# Mutational analysis of a minibinder against an HPr family phosphocarrier protein

The target was an HPr family phosphocarrier protein from a Planctomycetaceae bacterium.

Target sequence: MGDDSSFNGDSVRRSVRLECANGLHLTPITALVKKASEFGADIRIRFDGKMANAKSAMDLMLLGATFGAELDVEVTGDDALPAMEAIASVLAEKRD

Starting binder sequence: SLNLERKEDEFAGRLGRAVKQYRKDAKELGEKEAKRRLKKKMLKLAKDLKKFLKKVKAAGEEKTETGLLIQFILQVVKKGIKFASN

This is the structural model for those sequences.
């Protein structure tokens, strides 16, 4: 039992493929921000050397993620597991 | 009617194209010039959104699903202005 294991250092990390045919445009971004905002967790999405706060639509737009992009999702917080499942579901939802 | 769905598509498209062009400009011209151009586009878009949202409010449609989406676009544009101002 690592008693000095830090919950501050603990995170859930997963690669999720973007299934939106037109990429991460405003429609899937709106859904993602709404869902992410339901959780207290810190949700970070990385792509192409950039990082986005999943609760920030502008950050997400700046990623420039396209259809089929492999997104590195990292969630930290007490609700990290349900937050990860919710975020992965939104990102993997086919649209259009 | 105001044709809210068509206007939402137009505003969302303008926002998306502006950010896409920023990413190209940042690679080719550097972040400082790219932000200057982005800010100019975002300020015009915010002005147009504010004008249209006054019409939406006057028509009593600000709480419709599409009315709320247009308001959200304005929020994102305001964040884009802040981003481009730094």
């Amino acid at each position: 039992m690592g008693d000095d294991s830090s919950f501050n250092g603990d995170s859930v990390r997963r690669s999720v493929r973007l299934e939106c045919a037109n990429g991460l445009h405003l429609t899937p971004i709106t859904a993602l921000v709404k869902k992410a905002s339901e959780f207290g967790a810190d949700i970070r999405i990385r792509f192409d050397g950039k990082m986005a706060n999943a609760k920030s639509a502008m950050d997400l737009m700046l990623l420039g993620a396209t259809f089929g992009a492999e997104l590195d999702v990292e969630v930290t917080g007490d609700d990290a597991l349900p937050a990860m499942e919710a975020i992965a579901s939104v990102l993997a939802e086919k649209r259009d | 009617s105001l044709n809210l769905e068509r206007k939402e598509d137009e505003f969302a498209g303008r926002l998306g194209r502006a950010v896409k062009q920023y990413r190209k400009d940042a690679k080719e011209l550097g972040e400082k010039e790219a932000k200057r151009r982005l800010k100019k586009k975002m300020l015009k878009l915010a002005k147009d959104l504010k004008k249209f949202l006054k019409k939406v409010k006057a028509a009593g449609e600000e709480k419709t699903e599409t009315g709320l989406l247009i308001q959200f676009i304005l929020q994102v544009v305001k964040k884009g202005i802040k981003f481009a101002s730094n």

All structures and binding outcomes described here were computed, and none was measured experimentally.

## Trial 1: G16D

Predicted binding after G16D was stronger than for the starting design. Gly16, in the binder's first helix, had made only marginal contact with target Met61. Asp16 rested against target His25 and formed a hydrogen bond to the backbone of target Leu26, where a loop leads into a helix. Backbone amides at the start of a helix often lack partners, and a short carboxylate is well suited to accept a hydrogen bond from them, which may explain the gain. The G16D variant became the incumbent, the design against which subsequent mutations were compared.

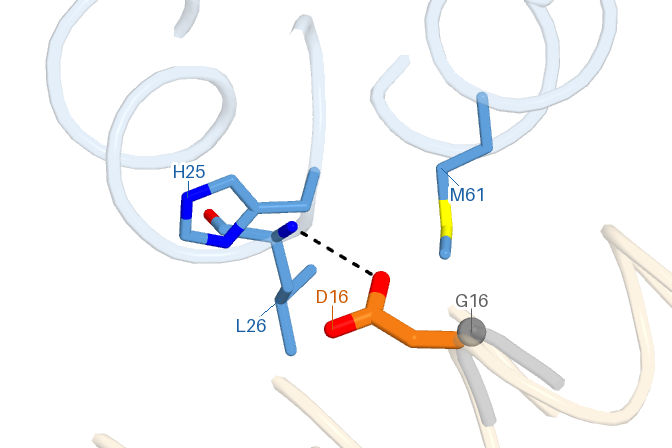
G16D is shown near target His25, Leu26 and Met61, with the old side chain in gray, the new one in orange and the target's residues in blue. Throughout, dashed lines are the polar contacts of just the one model drawn; the text counts only contacts that most of the models share.

## Trial 2: F83L

When F83L was introduced, the computed verdict for binding was essentially no change. Phe83, in the binder's third helix, had lain against target Leu62, whereas the smaller Leu83 only grazed target Met58 and Leu62. Elsewhere, binder Phe72 gained contact with target Val33, and binder Val19 lost contact with target Leu62. These shifts may have offset one another, or the aromatic ring may have contributed little. The incumbent was retained.

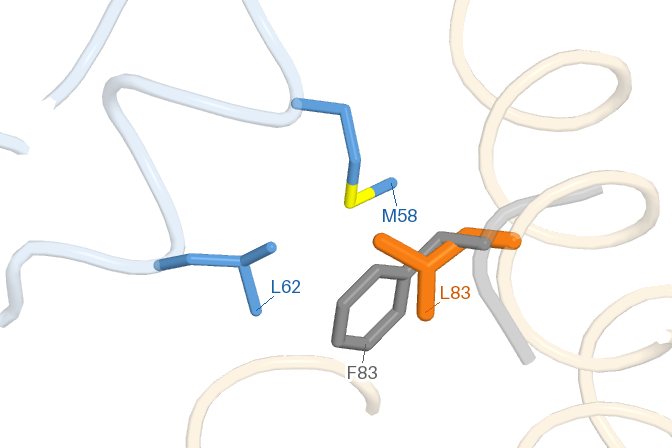
F83L is shown with target Met58 and Leu62.

## Trial 3: A12Y

Predicted affinity for the A12Y variant fell sharply. Ala12, in the first helix, had only brushed target Leu26. Tyr12 reached target His25, Leu26 and Met61 and formed its own hydrogen bond to the Leu26 backbone. However, binder Asp16 lost both its hydrogen bond to that backbone and its contact with His25, and binder Leu15 no longer rested on Leu26. The large ring appeared to displace its neighbors from interactions worth more than those it supplied. The mutation was discarded.

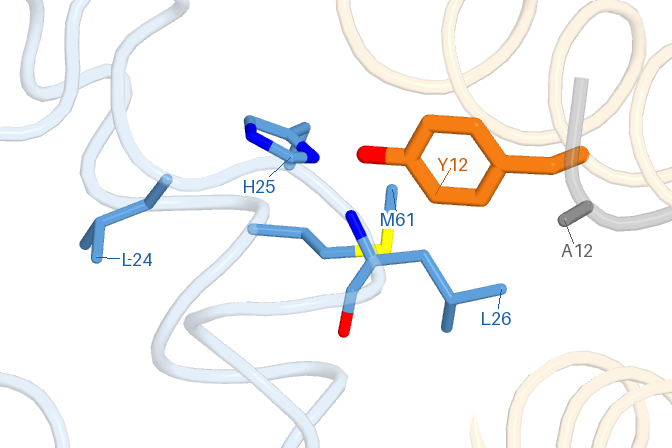
A12Y is shown with target Leu24, His25, Leu26 and Met61.

## Trial 4: D16H

Compared with the incumbent, D16H was predicted to bind far more weakly. His16 kept the contact with target His25 and added one with Met61, but lacked the hydrogen bond that Asp16 had made to the Leu26 backbone. Binder Leu15 also lost contact with target Leu26, while binder Val76 gained contact with Met61. The bulkier, largely uncharged imidazole probably could not reproduce the geometry of the carboxylate, and the added contacts did not compensate. Asp16 was kept.

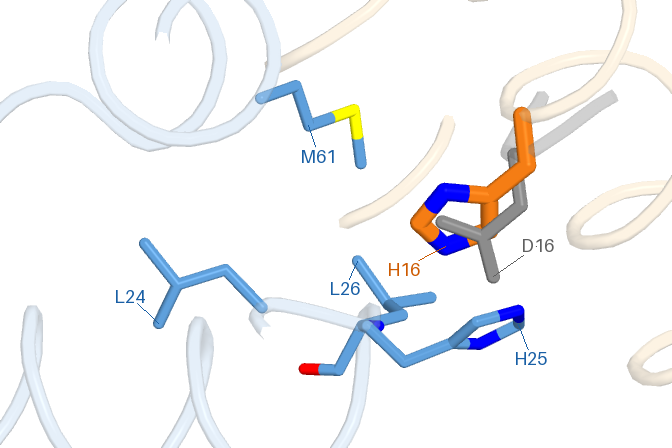
D16H is shown with target Leu24, His25, Leu26 and Met61.

## Trial 5: E8Y/G80F

Modelled binding after E8Y/G80F was stronger. In the first helix, Glu8 had made no consistent contact with the target, whereas Tyr8 formed a hydrogen bond to target Thr27. In the third helix, Gly80 had scarcely reached target Met58, whereas Phe80 lay against Met58, Met61 and Leu62. Binder Phe83 also gained contact with Met58, while binder Val19 lost its contacts with Met58 and Leu62.

Flexible methionine side chains accommodate aromatic rings well, so Phe80 plausibly filled a hydrophobic space that glycine had left open. Because the mutations were made together, the gain could not be assigned to either alone. Both were carried forward with G16D in the new incumbent.

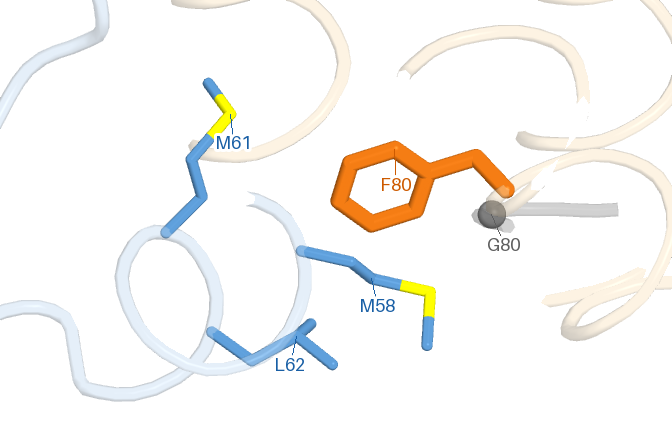
G80F is shown with target Met58, Met61 and Leu62.

## Trial 6: L15S

With L15S introduced, the prediction for binding was largely unchanged. Leu15, in the first helix, had sat against target Leu26 and Met61, and the small, polar Ser15 made only slight contact with either. Removing a hydrophobic contact would ordinarily carry a cost, so the contacts did not explain this tolerance. The incumbent kept Leu15.

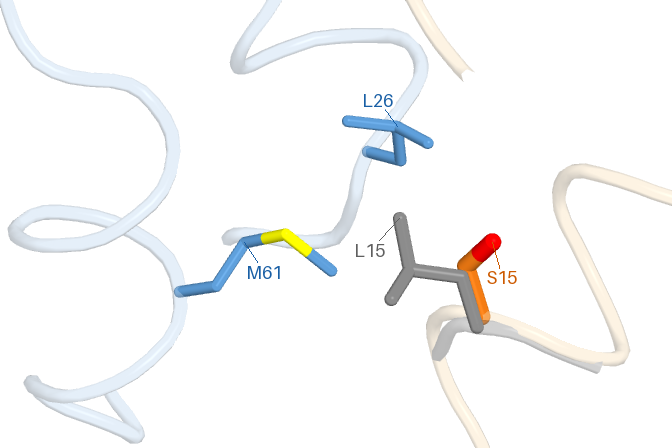
L15S is shown with target Leu26 and Met61.

## Trial 7: F83L

Predicted affinity for the F83L variant, now built on the incumbent containing Tyr8 and Phe80, stayed about the same. Phe83 had contacted target Met58 and Leu62, and Leu83 retained only Met58. Binder Phe80 also covered Leu62, which may have made the lost contact redundant, although the same mutation had been tolerated before Phe80 was present. The ring at position 83 thus appeared dispensable in both backgrounds. The mutation was not adopted.

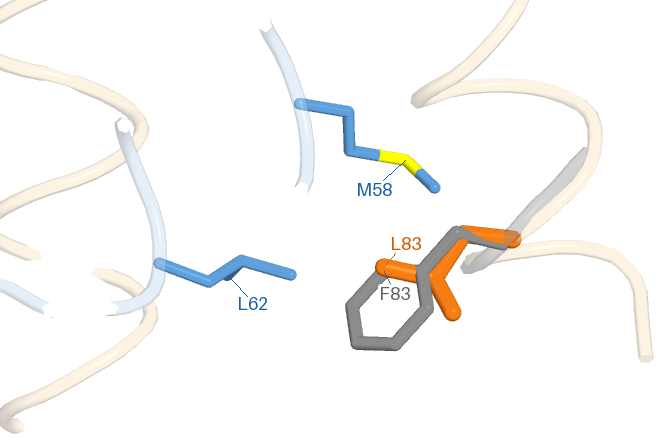
F83L is shown in the Phe80 background with target Met58 and Leu62.

## Trial 8: V19D/F72K

Relative to the incumbent, V19D/F72K was predicted to be far weaker. Val19, in the first helix, had contacted target Met61, and Phe72, in the third, had contacted target Thr30 and Ala57. The variant could not be placed reliably on the target, so no new contacts could be assigned. Both mutations put a charge where a nonpolar side chain had met the target, and the cost of stripping water from such charges was a plausible cause. Their separate effects were not resolved, and neither was kept.

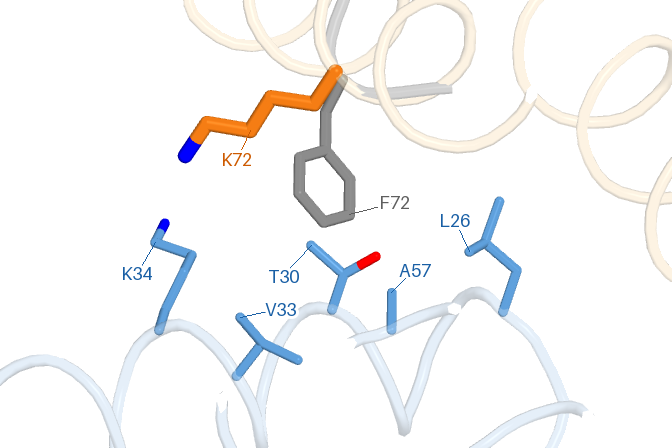
F72K is shown with the variant laid onto the earlier design's pose, near target Leu26, Thr30, Val33, Lys34 and Ala57.

## Trial 9: D16S

Computed binding after D16S was weaker. In the incumbent, Asp16 lay against target His25 and Leu26 and hydrogen-bonded to the Leu26 backbone. Ser16 only skimmed His25, Leu26 and Met61 and made no such bond. The hydrogen bond from binder Tyr8 to target Thr27 was also lost. Serine was probably too short to stand in for the carboxylate. Glycine, histidine and serine had all lacked the backbone bond and all fared worse than aspartate, which was retained.

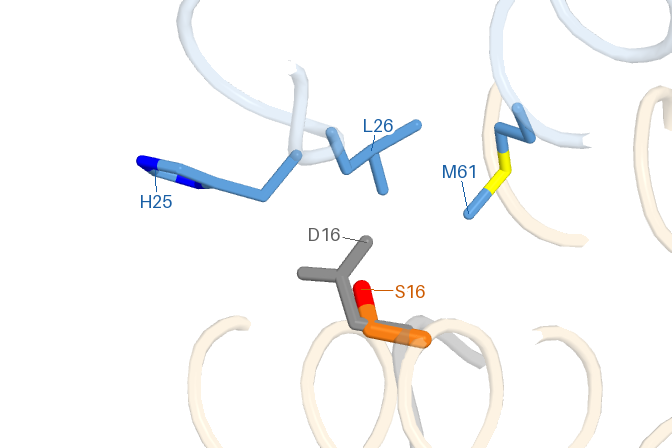
D16S is shown with target His25, Leu26 and Met61.

## Trial 10: F72L/I73T

When F72L/I73T was introduced, the computed verdict was no appreciable change in binding. At these adjacent positions in the third helix, Leu72 kept the contact of Phe72 with target Thr30 but not with Ala57, and Thr73 contacted target Leu26 as Ile73 had. Binder Ala12 gained contact with Leu26, while binder Asp16 lost its packing against Leu26 and binder Val76 lost contact with Ala57. Threonine shares the branched shape of isoleucine, and the smaller pair apparently preserved enough of the fit. The incumbent was unchanged.

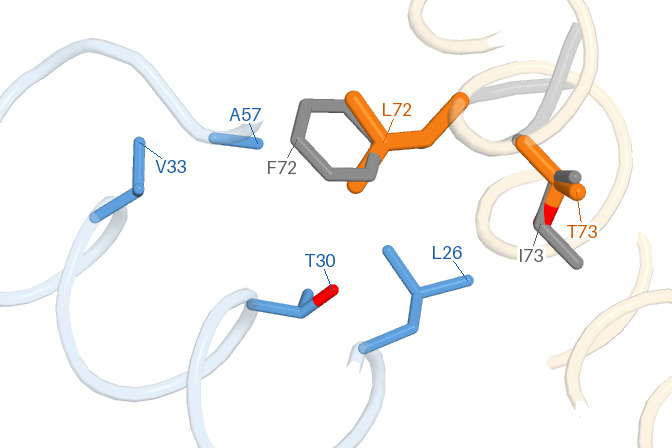
F72L/I73T is shown with target Leu26, Thr30, Val33 and Ala57.

## Trial 11: F72H

Predicted affinity for the F72H variant remained about level. Like Leu72 in the preceding trial, His72 maintained contact with target Thr30 and gave up Ala57. This suggested that the contact between position 72 and Ala57 contributed little, and that a moderately polar ring was acceptable beside the threonine. Phe72 stayed in the incumbent.

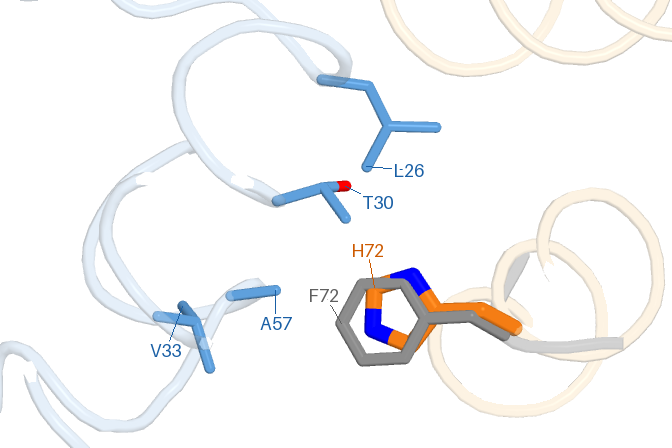
F72H is shown with target Leu26, Thr30, Val33 and Ala57.

## Trial 12: F72Y/F83Y

Against the incumbent, F72Y/F83Y was predicted to be roughly equivalent. Tyr72 contacted target Thr30 and Ala57, and Tyr83 contacted target Met58 and Leu62, just as the phenylalanines had. The added hydroxyl groups formed no hydrogen bonds to the target and seemed to be accommodated without disturbing the rings. Neither mutation was carried forward.

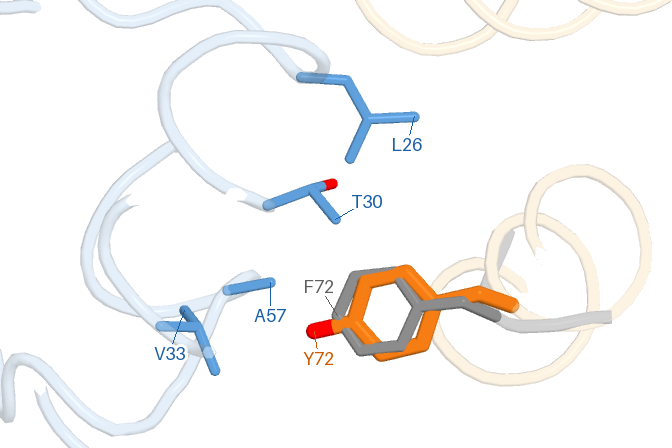
F72Y is shown with target Leu26, Thr30, Val33 and Ala57.

## Trial 13: A12S

Predicted binding after A12S was about the same. Ser12, like Ala12, lay at the margin of contact with target Leu26. Taken with the large penalty for tyrosine, this suggested that size mattered more than polarity at binder position 12, where a small side chain left room for Leu15 and Asp16. Ala12 was retained.

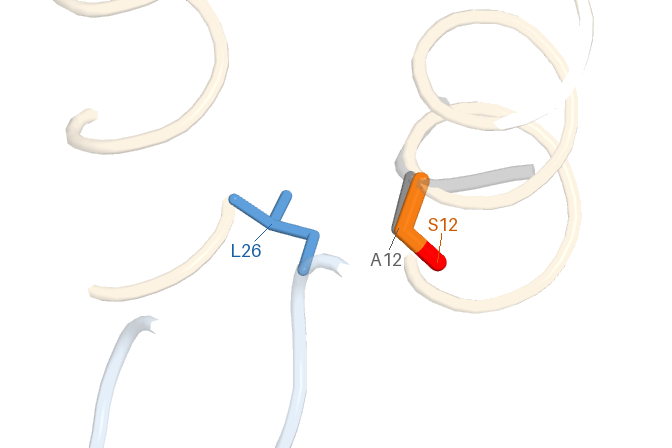
A12S is shown with target Leu26.

## Trial 14: F80N

When F80N was introduced, the prediction was a severe impairment of binding. Phe80 had spanned target Met58, Met61 and Leu62, whereas Asn80 reached only Met58. The shorter side chain probably left the hydrophobic patch poorly covered while placing a polar amide against it. This single mutation showed that the incumbent's predicted binding depended heavily on position 80, although it did not establish how much Tyr8 had added in trial 5. Phe80 was kept.

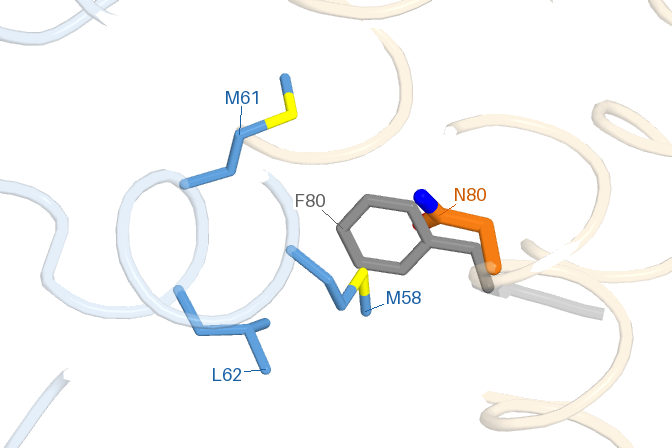
F80N is shown with target Met58, Met61 and Leu62.

## Trial 15: K79P

Modelled affinity for the K79P variant stayed about the same. Both Lys79 and Pro79, in the third helix, made only glancing contact with target Met58, consistent with a minor role at the interface. Proline usually distorts or destabilizes a helix, however, so this outcome should not be read as evidence that the fold would be unaffected. The mutation was not adopted.

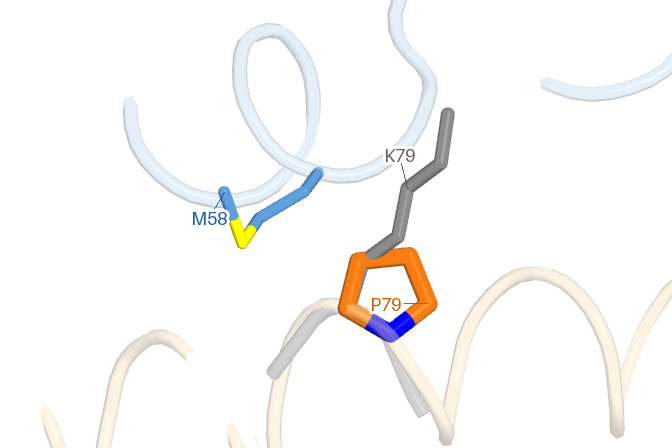
K79P is shown with target Met58.

## Trial 16: Y8I/V19F

Compared with the incumbent, Y8I/V19F was predicted to bind much more weakly. Ile8 could not form the hydrogen bond that Tyr8 had made to target Thr27 and had no persistent target contact. Phe19 kept the contact of Val19 with target Met61 and added Leu62, and binder Lys79 gained contact with Met58. However, binder Tyr22 lost contact with Leu62, and binder Arg23 lost its hydrogen bond to the Met61 backbone. The missing bond at position 8, crowding by the larger ring at position 19, or both could have been responsible. Both mutations were discarded.

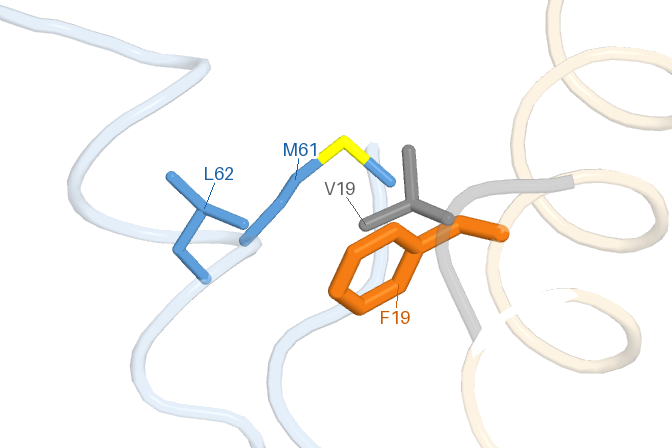
V19F is shown with target Met61 and Leu62.

## Final design

The best design was the incumbent established in trial 5, E8Y/G16D/G80F. It was predicted to bind far better than the starting design, and its interface was modelled with confidence.

Final binder sequence: SLNLERKYDEFAGRLDRAVKQYRKDAKELGEKEAKRRLKKKMLKLAKDLKKFLKKVKAAGEEKTETGLLIQFILQVVKKFIKFASN

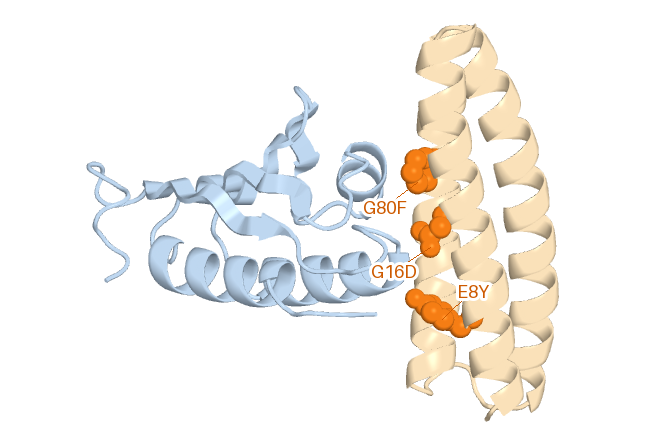
The whole final complex is shown with the target in pale blue, the binder in pale orange and the side chains that differ from the start as orange spheres.

## What the predictions favored for this target

The predictions favored a binder that combined a polar anchor with hydrophobic coverage, and the clearest evidence concerned binder positions 16 and 80. Position 16 called for aspartate, lying against target His25 and Leu26 and hydrogen-bonding to the Leu26 backbone. Position 80 called for a large hydrophobic side chain, here phenylalanine, across target Met58, Met61 and Leu62. The final design also had hydrogen bonds from binder Tyr8 to target Thr27 and from binder Arg23 to the target Met61 backbone, along with contacts from binder Val19 to Met61, Tyr22 to Leu62 and Val76 to Ala57. None of these positions was mutated on its own.

Other binder positions were more permissive. Position 72 accepted histidine and, within double mutants, leucine or tyrosine, while position 83 accepted leucine or, in a double mutant, tyrosine. Serine at position 15 and threonine at position 73, the latter paired with Leu72, were also tolerated, but none of these substitutions improved predicted binding.

The predictions argued against bulk at position 12, where alanine or serine sufficed, against histidine or serine in place of Asp16, and against a small polar residue at position 80. They also disfavored charging positions 19 and 72 together, and enlarging Val19 while removing Tyr8. Overall, they favored filling the open hydrophobic surface of the target without displacing the hydrogen bonds to its backbone.